Mutating an antibody Fv against a GIY-YIG domain protein

The target is a GIY-YIG domain-containing protein from the archaeal family Sulfolobaceae. The antibody's site on it spans two helical segments, a short stretch of strand and the neighbouring loops. All structures and binding effects described here come from computation, not experiment.

Target sequence: MKGYIIVFNCKKGEVIIKSKIFPIKEGYYVYVGSCGLYCDKRISRHFSKEKRKKHWHIDYLSELCEPLFAIVLPQQEKEIAKLLSEFDYVKGFGSTDDNENPSHLFRVSLISLLNLIRGISE

Starting Fv: VH: QVQLVQSGAEVKKPGASVKVSCKAFGYTITNSIIHWVRQAPGQGLEWVGWIYPNIGRTNYAQKFQGRVTMTRDTSISTAYMELSRLRSDDTAVYYCARGDPVELNLDIWGQGTMVTVSS VL: DIQMTQSPSSVSASVGDRVTIACRASESVFIAVNWYQQRPGKAPQLLIYAASTLQSGVPSRFSGSGSGTDFTLTINSLQPEDFATYYCQQNFNGRYTFGGGTKLEIK

The two are predicted to dock like this:
């Protein structure tokens, strides 16, 4: 199953999912996800302006964050999250099935993200 | 304001172990990687590895795999590097350094800890 | 691991000179190169990251350039306080290696 990243530009605020509060700082964020045979549909859902029932943690970002672009990667979701693990992160976001990584949502600079993406693509 | 303060100099015999501490002030240690870098007298900088303090994940340079152990105690904002089976060529100043959590460079360095291994 | 080769190993120069230090990676590291200054008896200090971005508080006479395998640090109008050893360092893909260093001596 292929992994993907989605880059967001976020306003400062909080994302509330059930009883958990996830603080967001102003800046660029990278969300790590996975997709099966229908990567295009999975990823395009997050760029839609259409209001939809929220299903995953990433769906709750739409109130604070604007999606900029996405990249499909050959690595699996957990592997990508591990490679991004040096970045500042939103503890517990999107990582309920990942006991190795503290988060699947990371705060980045675009320059440092480009360096790392180039590294994991080669 | 933000600083890393390391433990004092150590003198060890070959075959012993040494454990160097690195205490963080002015920020939450779990928000960034802590790197360890050493420098033998008159020589260049050599990366030893890093620890991710929140979950204890480590990444060691191949040269040190099997001899180095990096740990932390987040309750006192302190990271540790232990090097075992010491030999004379492990004599060096050992630095800890913070990996900037956004830019991933080594932006804050400790003062260094001299470890002398003498036969 | 990716090797970083610095040249020259040492250089002597006068105050006011322009000095260029080279760093070559054994394989492409895109722009994942940082430069550090280490004065005698002191810890290293970050000068430049992402090949060309000047760290806050670093004088504008320092500049960096390069991408891929070939990188340079340039000091324009050398000052007495620039007497130090300079290291390049790659941080491509989460592994870190330093160049061998360039000792800059003031004539």
């Amino acid at each position: 199953m292929k992994g993907y990243i989605i880059v967001f530009n976020c306003k400062k605020g909080e994302v509330i999912i059930k009883s958990k509060i996830f603080p967001i700082k102003e800046g660029y964020y990278v969300y790590v996800g996975s997709c099966g045979l229908y990567c295009d549909k999975r990823i395009s859902r997050h760029f839609s302006k259409e209001k939809r029932k929220k299903h995953w943690h990433i769906d709750y970002l739409s109130e604070l964050c604007e999606p900029l672009f996405a990249i499909v990667l050959p690595q699996q979701e957990k592997e990508i999250a591990k490679l991004l693990s040096e970045f500042d992160y939103v503890k517990g976001f999107g990582s309920t099935d990942d006991n190795e990584n503290p988060s699947h949502l990371f705060r980045v600079s675009l320059i440092s993200l480009l360096n790392l993406i180039r590294g994991i693509s080669e | 304001q933000v600083q890393l303060v390391q433990s004092g100099a150590e003198v060890k015999k070959p075959g012993a172990s040494v454990k160097v501490s690195c205490k963080a002030f002015g920020y939450t240690i779990t928000n960034s990687i802590i790197h360890w870098v050493r420098q033998a007298p008159g020589q260049g900088l050599e990366w030893v590895g890093w620890i991710y303090p929140n979950i204890g994940r480590t990444n060691y340079a191949q040269k040190f795999q099997g001899r180095v152990t990096m740990t932390r105690d987040t309750s006192i904002s302190t990271a540790y590097m232990e090097l075992s089976r010491l030999r004379s060529d492990d004599t060096a100043v050992y630095y800890c350094a913070r990996g900037d959590p956004v830019e991933l460079n080594l932006d804050i360095w400790g003062q260094g800890t001299m470890v002398t291994v003498s036969s | 691991d990716i090797q970083m080769t610095q040249s020259p190993s040492s250089v002597s120069a006068s105050v006011g000179d322009r000095v260029t230090i080279a760093c070559r990676a054994s394989e492409s590291v895109f722009i994942a190169v940082n430069w550090y200054q280490q004065r005698p008896g002191k810890a290293p200090q970050l000068l430049i990251y992402a090949a060309s971005t000047l760290q806050s508080g670093v004088p504008s006479r320092f500049s960096g350039s390069g991408s891929g395998t070939d990188f340079t640090l340039t000091i324009n109008s050398l000052q007495p306080e620039d007497f130090a050893t300079y290291y390049c360092q790659q941080n491509f893909n989460g592994r870190y290696t330093f160049g061998g260093g360039t000792k800059l001596e003031i004539k």

Residues are numbered sequentially along each chain. Each variant is built on the current lead, the best design so far, and compared with it.

Heavy-chain Asn54Arg, in CDR-H2, scores above the starting design. Asparagine hydrogen-bonds to target Tyr89, whereas arginine rests against that ring and forms a salt bridge with target Asp88. The charge pairing plausibly explains the gain, and this variant becomes the current lead.

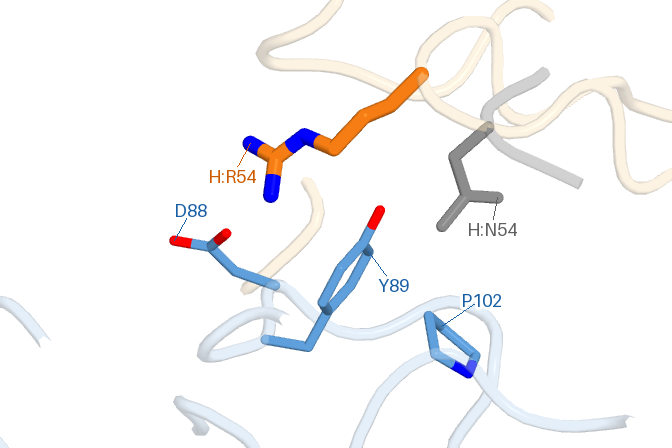
Heavy-chain Asn54Arg, with the old side chain gray, the new one orange, and target Asp88, Tyr89 and Pro102 blue. Throughout, dashed lines are the polar contacts of just the one model drawn; the text follows the consensus of the predictions, so the two can differ.

Heavy-chain Arg54Lys with light-chain Gly94Ile is far inferior by the score. No reliable binding pose emerges, so explanations rest on the old contacts. Lysine may not reproduce arginine's fit against target Asp88 and Tyr89, or isoleucine may crowd CDR-L3 where glycine grazes target Glu86. Neither mutation is kept.

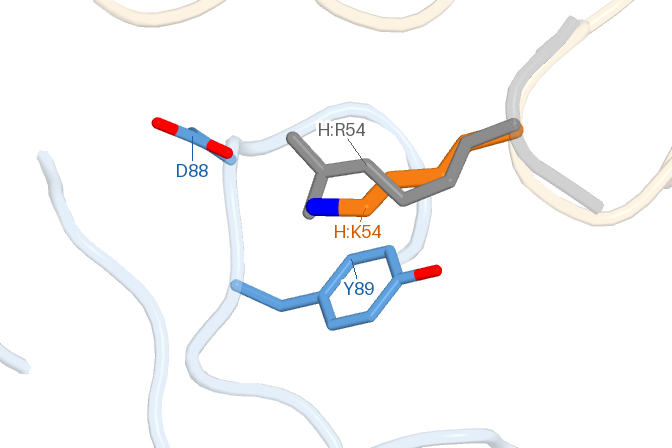
Heavy-chain Arg54Lys beside target Asp88 and Tyr89.

Heavy-chain Pro101Arg with light-chain Ile31Pro is predicted to be beneficial. In CDR-H3, arginine keeps proline's backbone hydrogen bond with target Asp88 and adds side-chain bonds to the backbone of target Ser85, Glu86 and Phe87. Its guanidinium group is well suited to such a run of carbonyl oxygens. In CDR-L1, proline still touches target Ile111 but, lacking an amide hydrogen, gives up a backbone bond to target Asn115. Heavy-chain Arg54 also loses its salt bridge. The new bonds may outweigh these losses, though neither mutation is tested alone. Both carry forward.

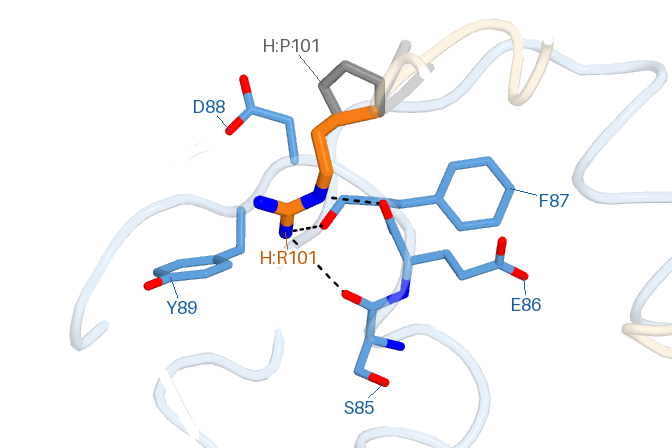
Heavy-chain Pro101Arg along target Ser85 to Tyr89.

Heavy-chain Trp50Asp with light-chain Glu27Gln scores far below the current lead. Aspartate puts a negative charge where tryptophan lies against target Glu86, and glutamine removes the charge that pairs with target Arg118. Either could account for the lack of a dependable pose, and both are dropped.

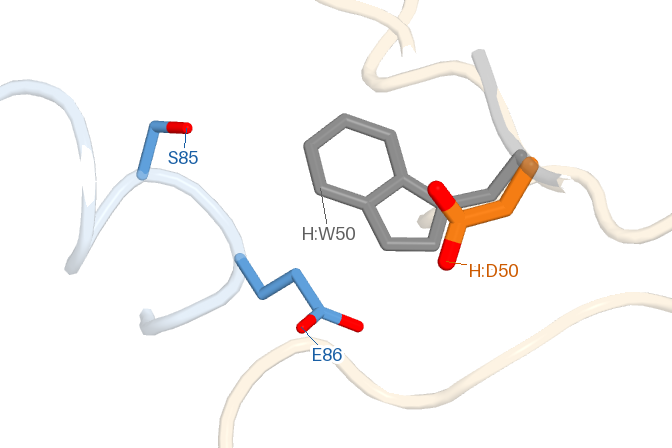
Heavy-chain Trp50Asp, overlaid on the lead's pose, near target Ser85 and Glu86.

Light-chain Gly94Trp is predicted to be strongly deleterious. Glycine only brushes target Glu86 and Leu116, yet replacing it leaves no credible complex. This position probably needs glycine's small size or backbone freedom, which would also fit the earlier isoleucine variant. Glycine stays.

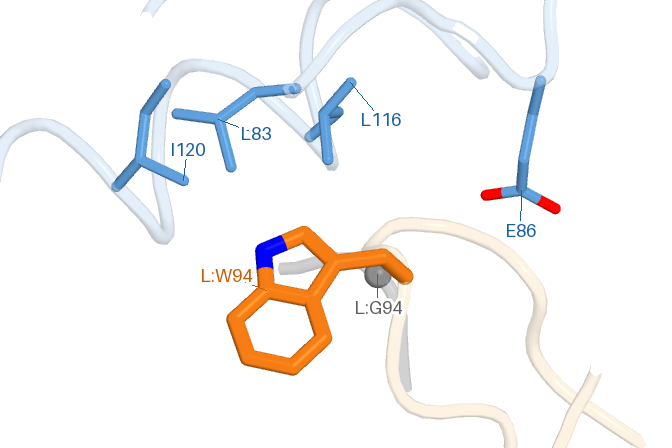
Light-chain Gly94Trp, overlaid on the lead's pose, among target Leu83, Glu86, Leu116 and Ile120.

Heavy-chain Ile33Phe with light-chain Pro31Glu is markedly inferior by the score and is set aside. Phenylalanine may be too bulky where the CDR-H1 isoleucine meets target Glu86, while glutamate brings charge to proline's nonpolar contact with target Ile111. With the pose uncertain, both explanations are tentative.

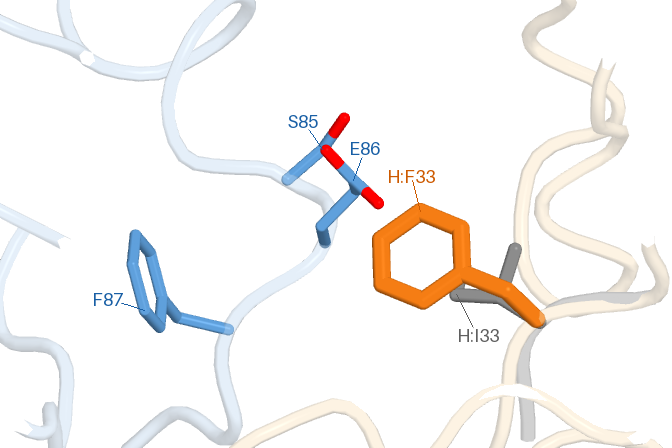
Heavy-chain Ile33Phe, overlaid on the lead's pose, near target Ser85, Glu86 and Phe87.

Combining heavy-chain Leu104Met with light-chain Phe30His scores far below the current lead. Leucine sits against target Glu86, Phe87 and Ser112, and phenylalanine covers target Ile111, Leu114 and Asn115. A more flexible chain and a more polar ring might loosen these patches, but no trustworthy structure is available to show it. The lead is unchanged.

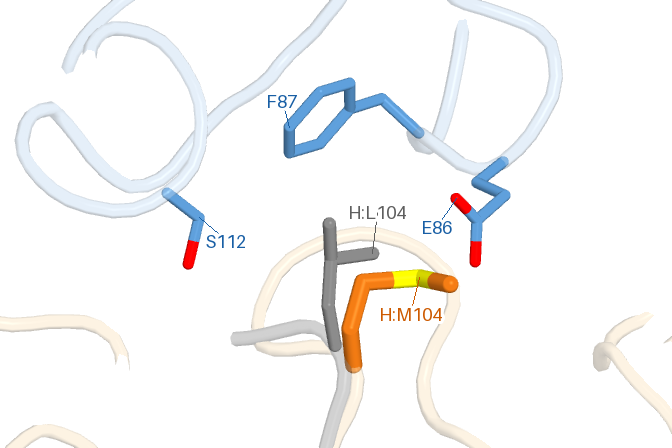
Heavy-chain Leu104Met, overlaid on the lead's pose, near target Glu86, Phe87 and Ser112.

Heavy-chain Arg57Thr, in CDR-H2, is predicted to be strongly deleterious. Arginine lies along target Lys82 and hydrogen-bonds to target Asn101 and the backbone of Glu100. Threonine is probably too short to span these residues. The variant cannot be placed with confidence, and arginine remains.

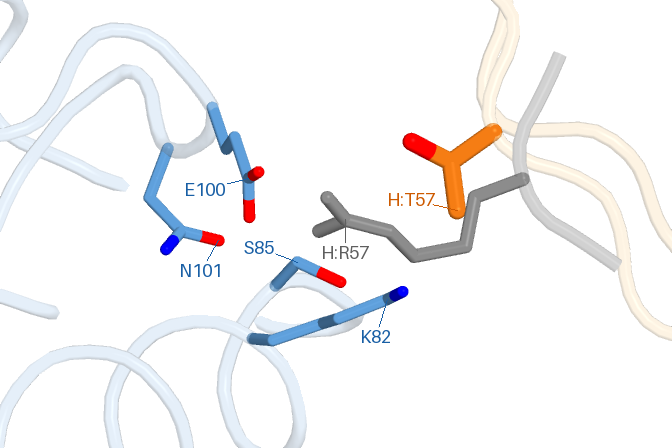
Heavy-chain Arg57Thr with target Lys82, Ser85, Glu100 and Asn101.

Heavy-chain Arg57His with heavy-chain Leu104Asn is far inferior by the score. Histidine likely lacks the reach to bond with target Glu100 and Asn101, and asparagine puts a polar amide where leucine meets target Phe87. The pair yields no convincing pose and is discarded.

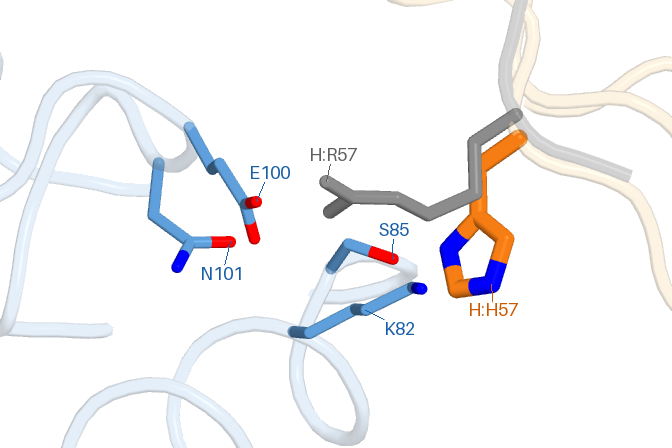
Heavy-chain Arg57His, overlaid on the lead's pose, with target Lys82, Ser85, Glu100 and Asn101.

Heavy-chain Trp50His scores far below the current lead and is not kept. Here the tryptophan against target Glu86 is replaced alone, without adding negative charge, and the pose still becomes unreliable. Together with the aspartate variant, this suggests that the large indole ring itself matters.

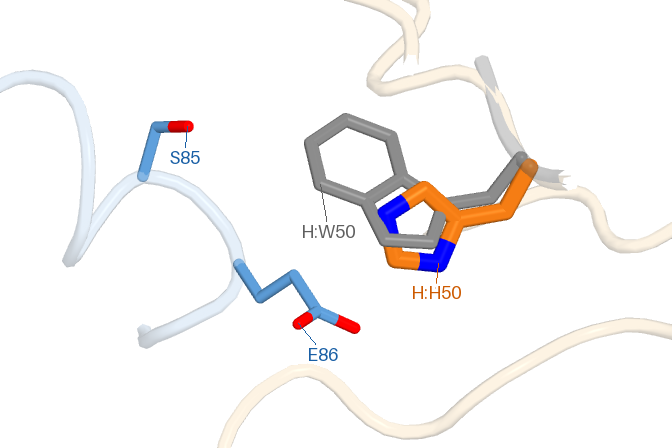
Heavy-chain Trp50His, overlaid on the lead's pose, near target Ser85 and Glu86.

Heavy-chain Ile33Thr with heavy-chain Arg54Asn is superior by the score. Threonine makes only marginal contact with target Glu86, where isoleucine packed against it. Position 54 regains its starting asparagine, which hydrogen-bonds to target Tyr89 as arginine did, and there is no longer a salt bridge to lose. The contacts do not explain the gain, although a smaller, polar neighbour may suit the target's carboxylate. Both mutations enter the current lead.

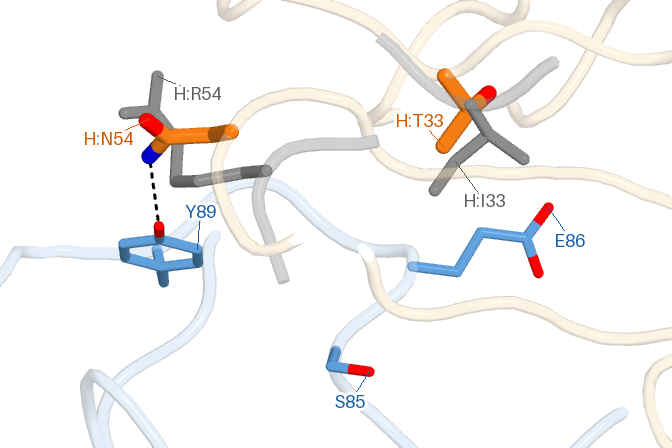
Heavy-chain Ile33Thr and Arg54Asn with target Ser85, Glu86 and Tyr89.

Light-chain Phe30Val with light-chain Asn93Leu is predicted to be deleterious. Valine preserves phenylalanine's contacts with target Ile111, Leu114 and Asn115, but leucine loses asparagine's packing against target Gly119 and its hydrogen bond to the backbone of target Ile120. The salt bridge between light-chain Glu27 and target Arg118 also disappears. These lost polar contacts may explain the decline, and neither mutation is retained.

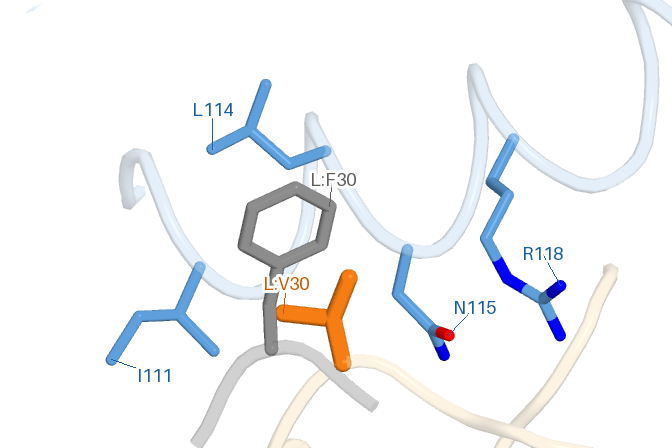
Light-chain Phe30Val with target Ile111, Leu114, Asn115 and Arg118.

Heavy-chain His35Tyr with light-chain Ser28Asp scores far below the current lead. Histidine just reaches target Glu86, so tyrosine may overfill that space. Serine bonds to target Arg118 through its own backbone, and although aspartate might seem a natural partner for arginine, the pair gives no dependable complex. Both are left behind.

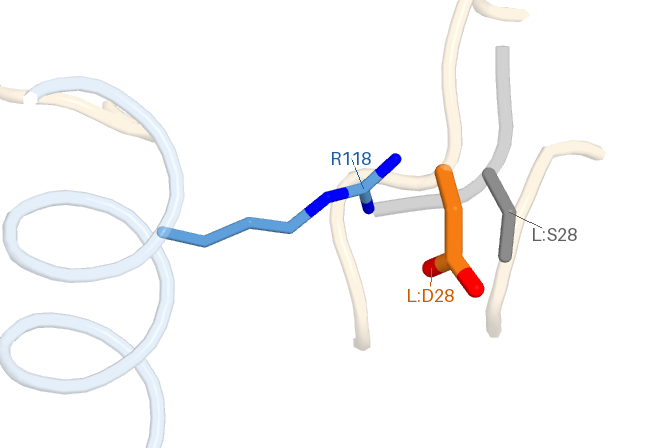
Light-chain Ser28Asp, overlaid on the lead's pose, near target Arg118.

Heavy-chain Arg57Asp is far inferior by the score. In the current lead, arginine touches target Lys82 and hydrogen-bonds to target Ser85, Asn101 and the backbone of Glu100. Aspartate offers neither its length nor its hydrogen-bond donors, a likely reason that the pose is again unresolved. Arginine is retained.

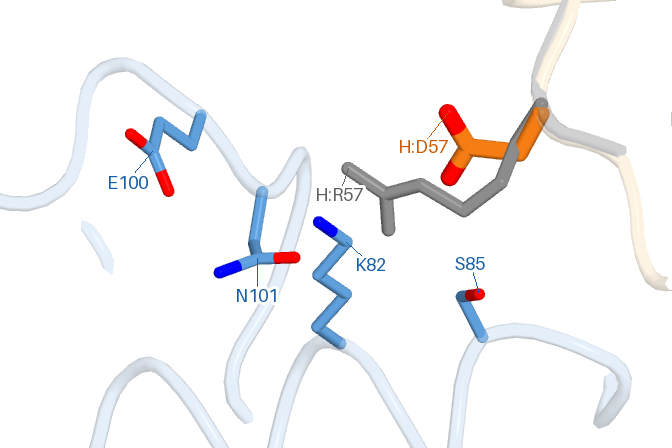
Heavy-chain Arg57Asp, overlaid on the lead's pose, with target Lys82, Ser85, Glu100 and Asn101.

Light-chain Asn91Tyr, in CDR-L3, is predicted to be beneficial. Asparagine hardly contacts target Asn115, whereas tyrosine lies against target Glu86 and Ser112, hydrogen-bonds to Glu86 and makes a backbone bond to Asn115. Heavy-chain Trp50 also gains a bond to target Glu86, and light-chain Gln90 to target Asn115, while some CDR-H3 and CDR-L1 contacts are lost. Tyrosine appears to fill unused space while presenting a hydroxyl to the carboxylate, and it joins the current lead.

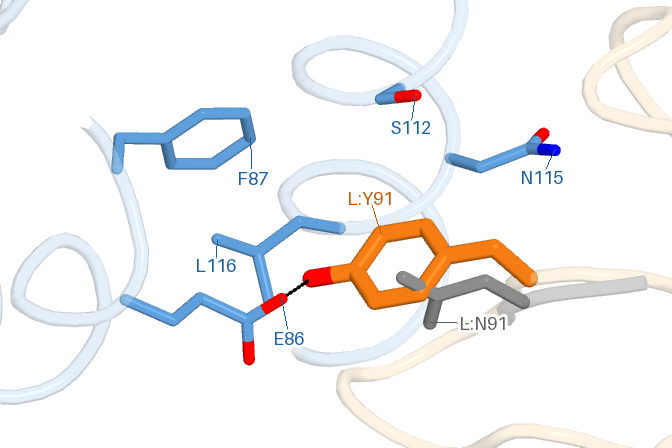
Light-chain Asn91Tyr among target Glu86, Phe87, Ser112, Asn115 and Leu116.

Light-chain Phe30Gly with light-chain Tyr91His scores far below the current lead. Glycine removes the ring covering target Leu114 and Asn115, and histidine probably cannot reach target Glu86 as tyrosine does. No reliable pose results, and both original rings stay.

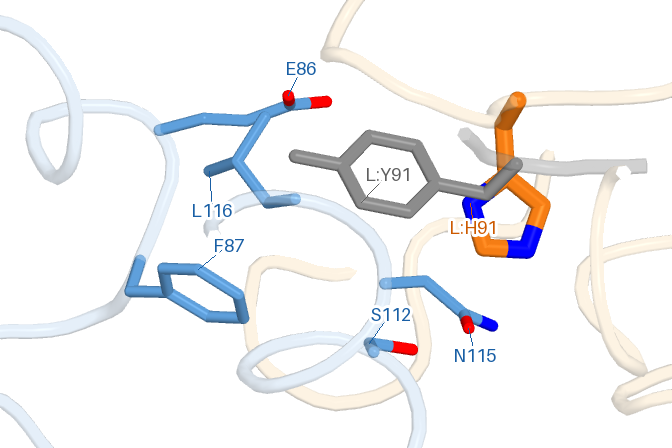
Light-chain Tyr91His among target Glu86, Phe87, Ser112, Asn115 and Leu116.

Heavy-chain Ile55Arg, in CDR-H2, is inferior by the score. Both side chains rest on target Pro102, so the contacts offer no clear explanation. A compact hydrophobic residue may simply suit the proline ring better, and isoleucine stays.

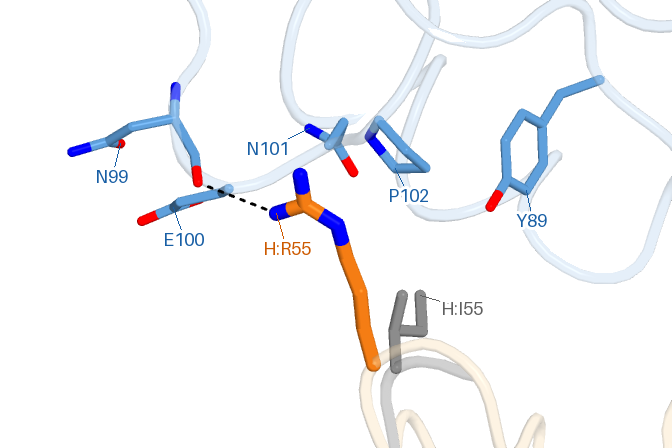
Heavy-chain Ile55Arg near target Tyr89 and Asn99 to Pro102.

The best design overall differs from the start by heavy-chain Ile33Thr and Pro101Arg and light-chain Ile31Pro and Asn91Tyr. It scores far above the starting Fv, and its interface is predicted with confidence.

Final Fv: VH: QVQLVQSGAEVKKPGASVKVSCKAFGYTITNSTIHWVRQAPGQGLEWVGWIYPNIGRTNYAQKFQGRVTMTRDTSISTAYMELSRLRSDDTAVYYCARGDRVELNLDIWGQGTMVTVSS VL: DIQMTQSPSSVSASVGDRVTIACRASESVFPAVNWYQQRPGKAPQLLIYAASTLQSGVPSRFSGSGSGTDFTLTINSLQPEDFATYYCQQYFNGRYTFGGGTKLEIK

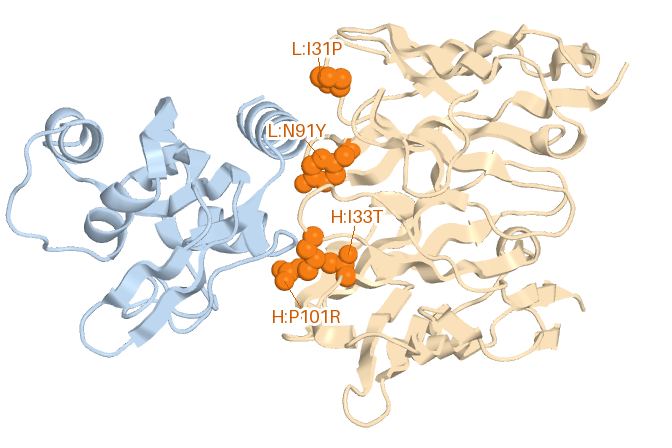
The final complex, with the target pale blue, the Fv pale orange and the side chains that differ from the start as orange spheres.

The predictions favor a binder that surrounds target Glu86 with aromatic hydrogen-bond donors, here heavy-chain Trp50 and light-chain Tyr91 and Tyr96. They also favor long arginines that reach the target's backbone: heavy-chain Arg57 at target Glu100 and, on the evidence of a paired change, heavy-chain Arg101 at target Ser85 to Phe87. Hydrophobic side chains at heavy-chain 55 and 104 and light-chain 30 cover target Pro102, Phe87 and Leu114, respectively. Polar partners complete the modelled interface, with heavy-chain Asn54 at target Tyr89, light-chain Glu27 at target Arg118 and light-chain Asn93 at the backbone of target Ile120.

The clearest changes to avoid are shortening heavy-chain Arg57, shrinking heavy-chain Trp50 and adding bulk at light-chain Gly94, with a smaller predicted cost for arginine at heavy-chain 55. Paired mutations also argue, less directly, against large rings at heavy-chain 33 and 35 and against smaller or more polar residues at heavy-chain 104 and light-chain 30.